# Designing a minibinder against the F153 site of a metal-dependent phosphohydrolase

F153 is the residue to know first at this site. It is a target phenylalanine on a helix, and four side chains of the starting binder gather around it: M4, F9, L12 and I13. Acidic residues flank this greasy patch, with E150 one helical turn away and D113 in a nearby loop. Further along, target residues F38 and L41 form a second nonpolar surface beside D42 and D43, and the loop from I164 to V169 closes the far edge.

The target is a metal-dependent phosphohydrolase from Actinomycetota, and the sequence may be one domain of it.

Target sequence: MTKLSSVNDVLALFEKYGEEFYGEDVTQNAHALQTAAFAELDDATDALIAASLLHDIGHLVYLADQGHEADAKKLDDLHEATGARALAGIFGPDVTGPIALHVTAKRYLCAMDPGYLESLSPASVISLAIQGGPLDPEGCETFSLHPAAEDAFRLRTYDDQGKIEGLEVPGFETYRAMLQGLAK

The binder is a 66-residue minibinder. A short N-terminal loop runs along target residues S144 to P147, helix 1 covers F153, D113 and E150, and helix 2 lies over L41 and the 164–169 loop.

Starting design: MAFMTPDKFQRLIRYQREIRKLIKEAAEEYKKSKGDGKDGKHSNKDFFRLLFKRISQFRKRFNKER

This is the structural model for those sequences.
Amino acid sequence: MTKLSSVNDVLALFEKYGEEFYGEDVTQNAHALQTAAFAELDDATDALIAASLLHDIGHLVYLADQGHEADAKKLDDLHEATGARALAGIFGPDVTGPIALHVTAKRYLCAMDPGYLESLSPASVISLAIQGGPLDPEGCETFSLHPAAEDAFRLRTYDDQGKIEGLEVPGFETYRAMLQGLAK
Amino acid sequence: MAFMTPDKFQRLIRYQREIRKLIKEAAEEYKKSKGDGKDGKHSNKDFFRLLFKRISQFRKRFNKER
């Protein structure tokens, strides 16, 4: 079981595993950095920028635990929970909360905005089916009551935007000081 | 009481639809500039600068509307 106890551990995980593709036109690293860059352009808080940068870390934790022998047919439907749990020793709920809910935010948007489903990438449509599809009315109500709902919504939109092949954005080292300032 | 109210949802979705449009337009312009045979290094800097400027201008208009 991979344990992360410092910002250095977090960044090392991206360095070691982040150049893998995950059903998209960009690497995990490129996606993480672009998602953070769009959060910055939206004047997000440091906590939401960090959540954006780190939102898919659960995939990397899974890869580290499986030793690069991950079985794609046993898809990790809970990567957002894995990531939030792995980060909980380092960051507070203003970072981990939006991460934990960003898949639920996708399902919420599918239920609440009819045009959103048609805008999803092919990989996101496939994962949506595995994740349970659009939320039902009770699920939407539950999501709306969560204190992280707005940040999870915003994070999900940055996640959707951060898939531009070839786009150069600031690298991981530009975020180190910010992450250190957010760490417990 | 709900943290994601209907009014908040509607304002967020209107905002995000326009941001998505601006990003798509900038990405299409970026592809065209790379296809003319020029060094793509300058295109990446111009893309980021242009997109930031357009988003900033849109945000000012959006925040003035009622």
């Amino acid at each position: 079981m991979t344990k992360l106890s410092s910002v250095n551990d977090v960044l090392a995980l991206f360095e070691k595993y982040g150049e893998e593709f995950y059903g998209e036109d960009v690497t995990q690293n490129a996606h993480a950095l672009q998602t953070a860059a769009f959060a910055e352009l939206d004047d997000a808080t440091d906590a939401l920028i960090a959540a954006s940068l780190l939102h898919d870390i659960g995939h990397l934790v899974y890869l580290a635990d499986q030793g690069h022998e991950a079985d794609a047919k046993k898809l990790d439907d809970l990567h957002e929970a894995t990531g939030a749990r792995a980060l909980a020793g380092i960051f507070g709920p203003d970072v981990t909360g939006p991460i934990a809910l960003h898949v639920t935010a996708k399902r919420y948007l599918c239920a609440m905005d009819p045009g959103y489903l048609e805008s999803l990438s092919p990989a996101s449509v496939i994962s949506l089916a595995i994740q349970g599809g659009p939320l039902d009315p009770e699920g939407c109500e539950t999501f709306s009551l969560h204190p992280a709902a707005e940040d999870a919504f915003r994070l999900r939109t940055y996640d959707d935007q951060g898939k531009i092949e070839g786009l150069e954005v600031p690298g991981f080292e530009t975020y180190r000081a910010m992450l250190q300032g957010l760490a417990k | 009481m709900a943290f994601m109210t209907p009014d908040k949802f509607q304002r967020l979705i209107r905002y995000q639809r326009e941001i998505r449009k601006l990003i798509k337009e900038a990405a299409e312009e970026y592809k065209k500039s790379k296809g003319d045979g020029k060094d793509g290094k300058h295109s990446n800097k111009d893309f980021f600068r242009l997109l930031f400027k357009r988003i900033s201008q849109f945000r000012k208009r959006f925040n003035k509307e009622r």

Everything said here about structure or binding comes from computed predictions; nothing has been measured. Each candidate is compared with the best design so far, and its replacements are kept only if it takes that place.

## I19V

This candidate shortens I19, on helix 1 of the binder, to valine. The replacement is predicted to be tolerated, with no real change, and the best design so far stays as it was. I19 has only a marginal contact with target residue Q161, and V19 keeps the same one. A side chain this far out on the rim probably has little to gain or lose from one carbon.

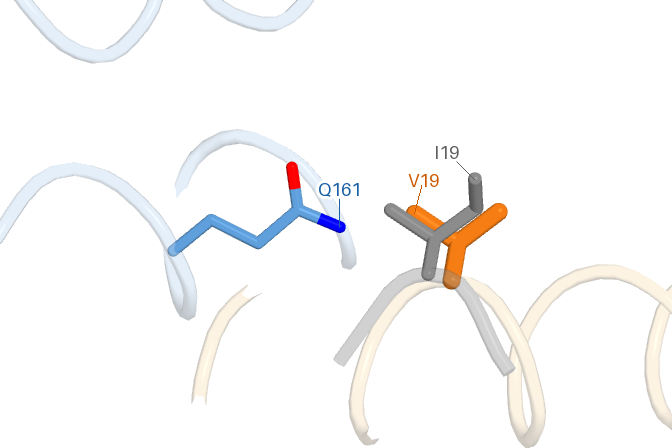
Close-up of I19V beside target residue Q161, with the old side chain in gray, the new one in orange and the target in blue. Each close-up shows one of several predicted models, with close polar atoms joined by dashes; a bond that most other predictions lack is treated as absent in the text.

## I23V

The same trimming is applied to I23, also on helix 1 but closer in, where it touches target residues F38, Q161 and I164. I23V is predicted to stabilize the complex, and it is carried forward. V23 keeps F38 and Q161 but gives up I164, which the binder's A27 now reaches instead. Elsewhere R20 forms a salt bridge with target D113 and L12 meets E150, while R59 loses its salt bridge with D43. The smaller side chain appears to be enough here, perhaps because its neighbors fit better around it.

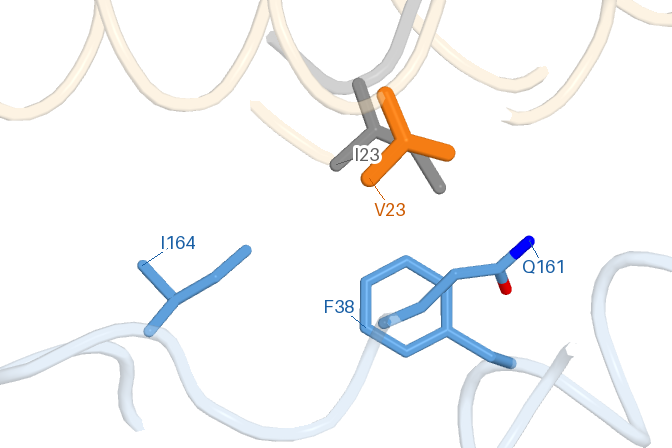
Close-up of I23V with target residues F38, Q161 and I164.

## R59H

R59 sits on helix 2, where its side chain hydrogen-bonds to the backbone of target L41, next to D42 and D43. Replacing it with histidine is predicted to destabilize the complex, so R59 stays. H59 is not idle: it hydrogen-bonds to both the side chain and the backbone of D42 and lies against D43. But the bond to L41 is gone, as are R20's salt bridge with D113 and the contacts of A27 and Y30 with I164. Histidine is shorter and carries less positive charge than arginine, which probably suits this acidic corner less well.

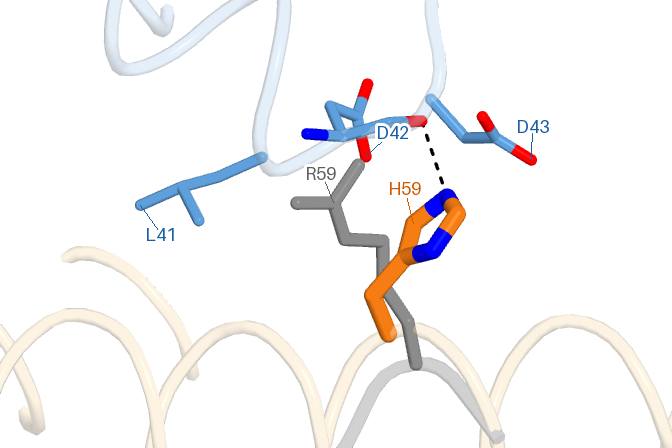
Close-up of R59H near target residues L41, D42 and D43, with the old binder laid onto the new pose.

## I13H + R17E + F48H

Three replacements come together: I13H and R17E on helix 1, and F48H on helix 2. The combination is predicted to be severely damaging, and none of it is kept. H13 gains a hydrogen bond to target D113 but loses F153. R17 had a salt bridge with D113, and E17 instead places a negative charge near that aspartate. H48 hydrogen-bonds to the backbone of E168 but no longer touches L167 or V169. The repulsion between E17 and D113 is a likely contributor, though the candidate does not separate the three effects.

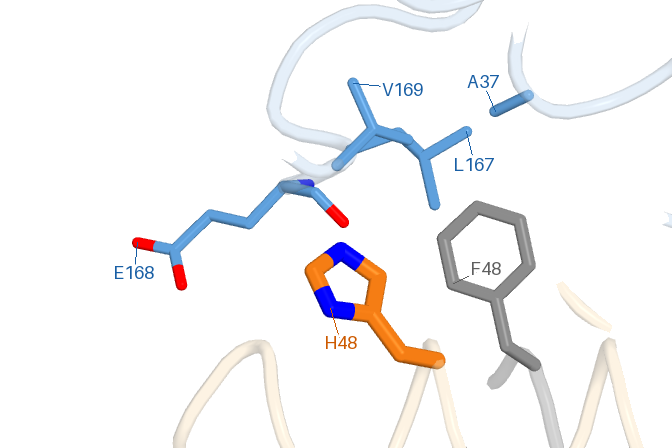
Close-up of F48H with target residues A37, L167, E168 and V169.

## Q16R

Q16, on helix 1, rests against target residues F153 and T157 and hydrogen-bonds to T157. Q16R is predicted to destabilize the complex, and the glutamine is retained. On paper the arginine does well: it keeps the T157 hydrogen bond, reaches L109 and Y116, and forms a salt bridge with D160. Against that, it leaves F153, and R20 loses its salt bridge with D113. The contacts alone do not settle why the balance is unfavorable.

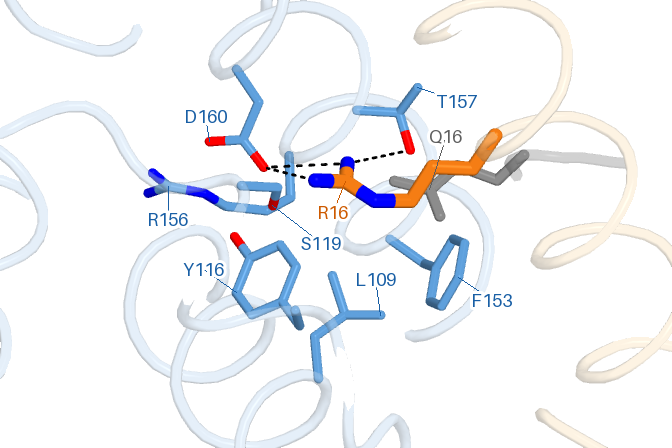
Close-up of Q16R with target residues L109, Y116, S119, F153, R156, T157 and D160.

## F9I + L12D + F52V + R59Y

Here F9I and L12D change the face of helix 1 that covers F153, while F52V and R59Y change the part of helix 2 near L41. Together they are predicted to destabilize the complex strongly, and the best design so far is unchanged. The binder can no longer be placed with confidence, so no new contacts can be read. Before the change, F9 met target residues Y108, M112 and F153, L12 met E150 and F153, F52 met L41, and R59 bonded to the backbone of L41. L12D is an easy suspect, since it sets a negative charge beside nonpolar F153 and acidic E150, but it was not tried alone.

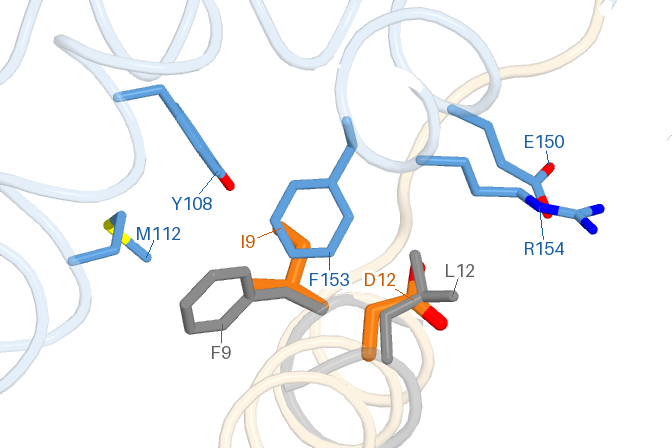
Close-up of F9I and L12D with target residues Y108, M112, E150, F153 and R154.

## I13H + R20K + F48M

I13H returns, now with R20K on helix 1 and F48M on helix 2. This candidate is predicted to be damaging, though less so than the previous one, and it is not adopted. H13 again trades F153 for a hydrogen bond to D113. K20 gives up the salt bridge with D113 and hydrogen-bonds to target S119 instead. M48 still covers L167 and V169, but A27 and Y30 both lose I164. Swapping a nonpolar side chain for a polar one beside F153 may be part of the cost.

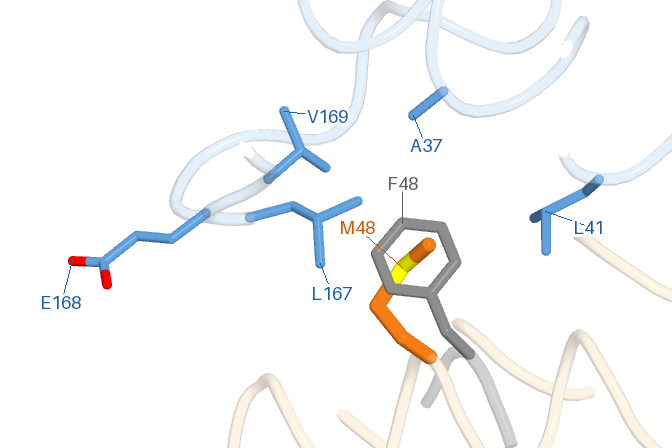
Close-up of F48M with target residues A37, L41, L167, E168 and V169.

## F9Y + L12Y + R20E + F47M

Three of these replacements fall on helix 1 (F9Y, L12Y and R20E), and F47M falls on helix 2. The set is predicted to be highly destabilizing and is dropped. No reliable pose remains to show what the new side chains do. They replace F9 and L12 at the F153 patch, R20 in its salt bridge with D113, and F47, which covers target residues F38, I164 and L167. R20E reverses a charge near an aspartate, which probably hurts, but its share cannot be isolated.

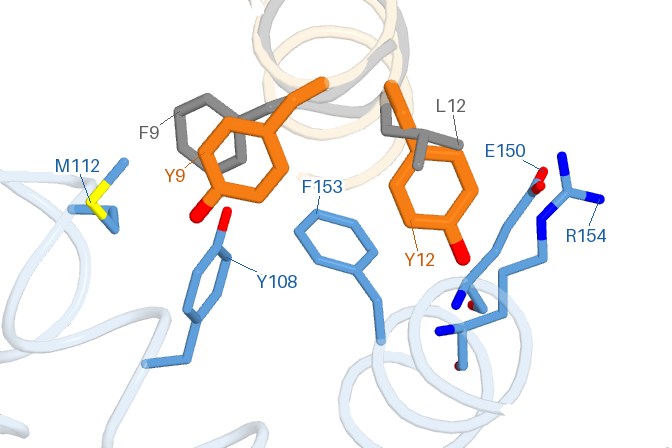
Close-up of F9Y and L12Y, the variant laid onto the earlier design's pose, with target residues Y108, M112, E150, F153 and R154.

## M1L + F9L + I13R

M1L lies in the N-terminal loop, while F9L and I13R both lie on helix 1 near F153. The trio is predicted to weaken the complex greatly, and the best design so far stands. Once more the predicted placement is too uncertain to read contacts from. M1 had only a glancing contact with target L145, so it had little to lose. I13R puts a long, charged side chain where a nonpolar one met F153, a plausible source of trouble, although F9L changes the same patch.

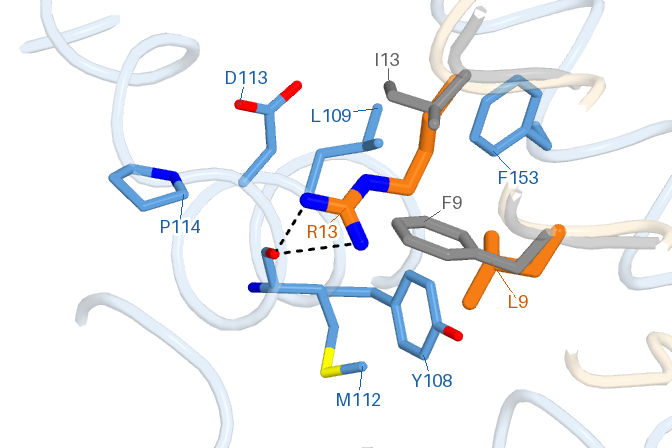
Close-up of I13R and F9L with target residues Y108, L109, M112, D113, P114 and F153.

## M1S + V23M + F48L + R59F

This candidate joins M1S in the loop, V23M on helix 1, and F48L and R59F on helix 2. It is predicted to be heavily damaging, and nothing is carried forward. The whole pose shifts. M23 leaves F38 and Q161 for I164, L48 slips from L167 and V169 to G166, and S1 has no lasting contact. F59 lies against F38, L41 and D42 but loses the hydrogen bond to the backbone of L41. Losing arginine's charge beside D42 and D43 probably contributes.

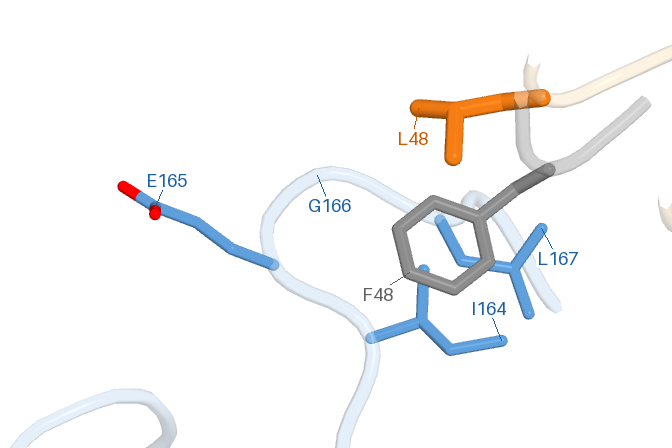
Close-up of F48L, with the old binder laid onto the new pose, and target residues I164, E165, G166 and L167.

## F3V + R20F + F48W

F3V changes the N-terminal loop, R20F changes helix 1, and F48W changes helix 2. The combination is predicted to be advantageous, and all three replacements join the best design so far. V3 keeps its backbone-to-backbone hydrogen bond with target S144 and its place against H146 and P147, and it adds L145. F20 exchanges the salt bridge with D113 for contact with S119. W48 keeps L167 and V169, extends to A37 and F38, and hydrogen-bonds to the backbone of E168. R59 also regains its salt bridge with D43. The larger aromatic surface of W48 is a reasonable explanation, though not an isolated one.

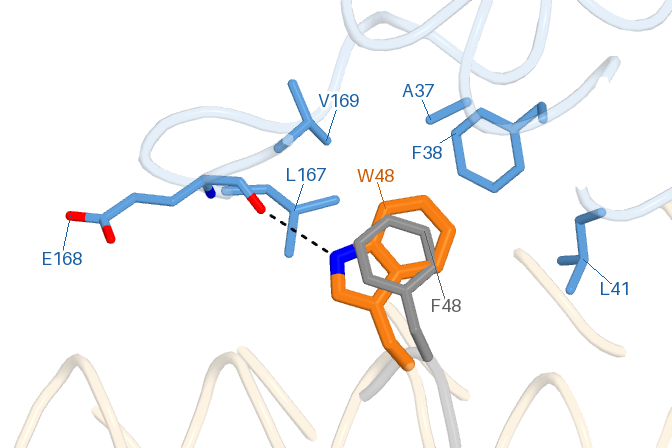
Close-up of F48W with target residues A37, F38, L41, L167, E168 and V169.

## L51F

L51 faces target L41 from helix 2, and here it alone becomes phenylalanine. L51F is predicted to destabilize the complex strongly, so the leucine is restored. F51 turns from L41 to F38, and the disturbance spreads: L12 loses E150, Q16 loses F153 and Y30 loses I164. Because this is a single replacement, the penalty belongs to it. The bulkier ring probably does not fit in the space that leucine fills.

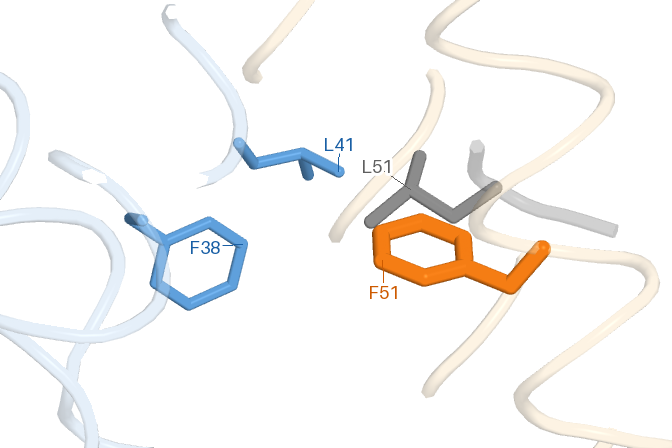
Close-up of L51F with target residues F38 and L41.

## F9Y + Y15K + Y30S

All three replacements are on helix 1. Together they are predicted to be very damaging, and the best design so far keeps its original residues. Y9 holds M112 and F153 but loses Y108. K15 replaces the tyrosine's hydrogen bond to D42 with a salt bridge, yet sits near target R154, which has the same charge. Y30 had touched I164, G166 and L167 and hydrogen-bonded to the backbone of the last two; S30 keeps none of this. That loss of a large side chain's contacts is a likely part of the penalty.

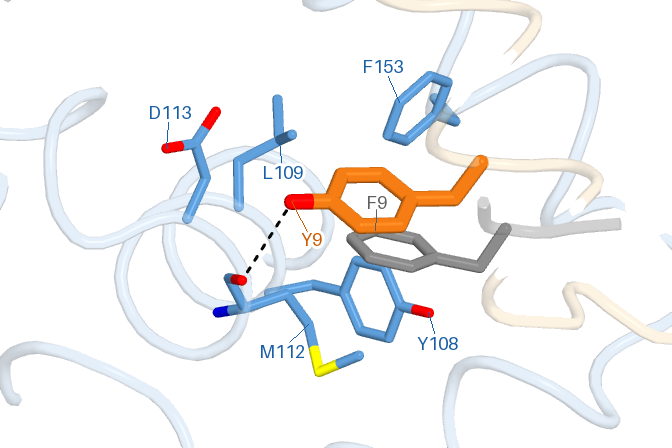
Close-up of F9Y with target residues Y108, L109, M112, D113 and F153.

## M4I + F9L + Q16R + F20A

M4I lies in the loop, and F9L, Q16R and F20A lie on helix 1. This candidate is predicted to stabilize the complex, and all four replacements are carried forward. I4 keeps its backbone-to-backbone hydrogen bond with S144 and its contacts with A149, E150 and F153, losing only Y108. L9 keeps Y108 and M112 but leaves F153. A20 touches nothing on the target. R16 spans L109, Y116, F153 and T157. Unlike in the earlier Q16R candidate, it stays on F153, which may help explain the different result, but the four effects cannot be separated.

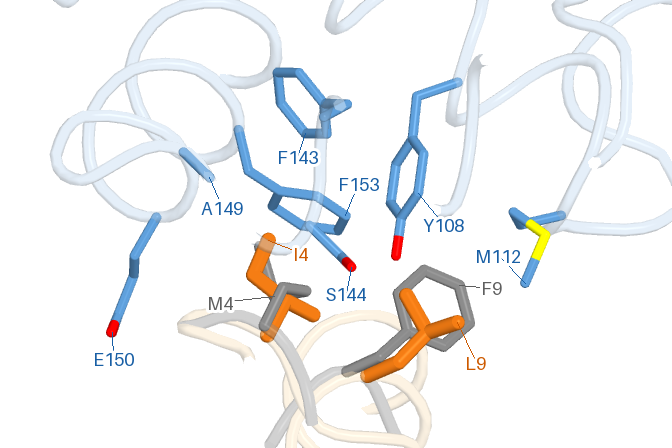
Close-up of M4I and F9L with target residues Y108, M112, F143, S144, A149, E150 and F153.

## A2P + V3Y + L12M

A2P and V3Y alter the N-terminal loop, and L12M alters helix 1. The set is predicted to be tolerated, with no meaningful gain, so the best design so far is left alone. P2 gains firmer contact with S144 and L145. Y3 keeps the backbone bond with S144 and exchanges A149 for P147. M12 stays on F153 and adds E150, while K8 no longer lies against E150. These modest gains and losses plausibly cancel.

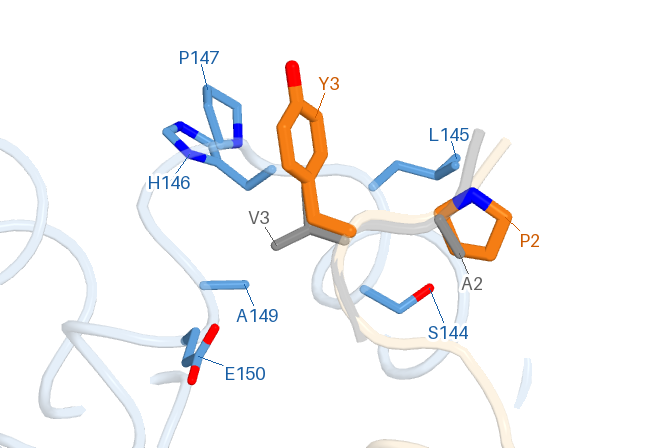
Close-up of V3Y and A2P with target residues S144, L145, H146, P147, A149 and E150.

## R16L + F47I + L51M + I55L

R16L is on helix 1, and F47I, L51M and I55L are on helix 2. Together they are predicted to be severely destabilizing, and none is kept. L16 loses L109 and Y116. I47 holds only L167, where F47 also covered F38 and I164. M51 moves from L41 to F38, while L55 stays on L41. In the loop, V3 and I4 both lose their backbone hydrogen bonds with S144. The smaller side chain at position 47 probably leaves nonpolar surface uncovered, but four changes share the result.

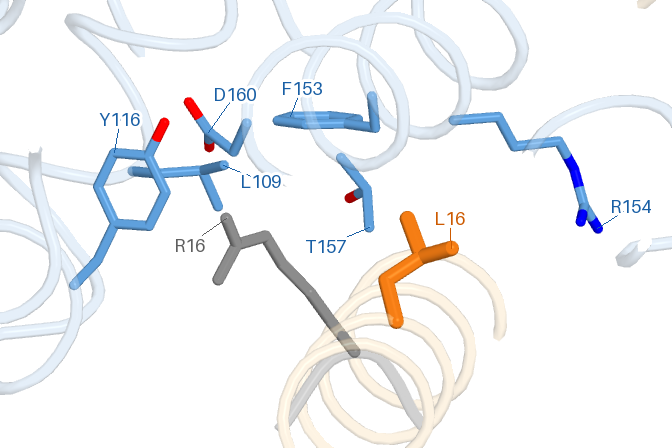
Close-up of R16L with target residues L109, Y116, F153, R154, T157 and D160.

## The best design overall

The best design is the candidate that brought in M4I, F9L, Q16R and F20A, on top of the earlier I23V, F3V and F48W. Its complex is predicted to be far more stable than that of the starting design, and its interface is modelled with confidence.

Final design: MAVITPDKLQRLIRYRREIAKLVKEAAEEYKKSKGDGKDGKHSNKDFWRLLFKRISQFRKRFNKER

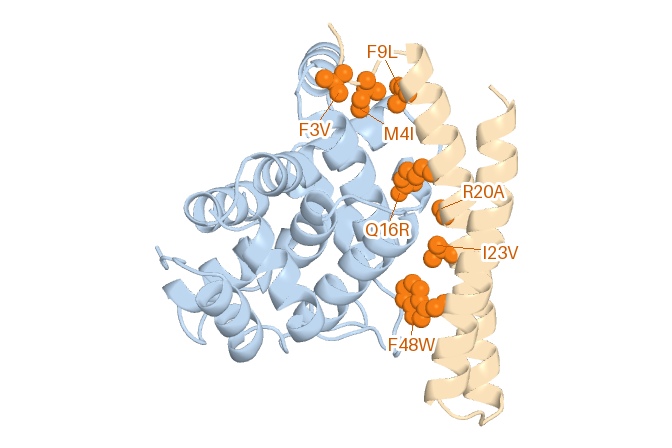
The whole final complex, with the target in pale blue, the binder in pale orange and the side chains that differ from the start as orange spheres.

## What this target wants from a binder

The predictions favor a nonpolar cluster around F153. Binder positions 4, 9, 12 and 13 supply it, with isoleucine at 4 and leucine at 9 in the best design. Position 12 accepts methionine, but aspartate and tyrosine appear only in failed combinations. At 13, histidine and arginine also appear only in candidates that lose ground, so isoleucine is the safer choice.

Against F38, L41 and the 164–169 loop, helix 2 needs well-fitted nonpolar side chains. Tryptophan at 48 looks best, while histidine, methionine and leucine there all came in losing sets. Phenylalanine at 47 fared better than methionine or isoleucine, again only in combinations. Position 51 wants leucine: phenylalanine fails on its own. On helix 1, valine at 23 is a clear single gain, and tyrosine at 30 is worth keeping for its hold on the loop.

Charge should answer the target's acids. The predictions favor arginine at 59 beside D42 and D43, since histidine alone is worse, and arginine at 17 beside D113, where glutamate should be avoided. K8 pairs with E150 throughout the best design's history. Position 20 is freer: its salt bridge with D113 is dispensable, since alanine serves in the best design, though glutamate is a poor bet. Arginine at 16 depends on its surroundings, having lost alone and won later in company.

Finally, the N-terminal loop should keep its backbone pairing with S144. Its side chains at positions 2 and 3 seem to matter less.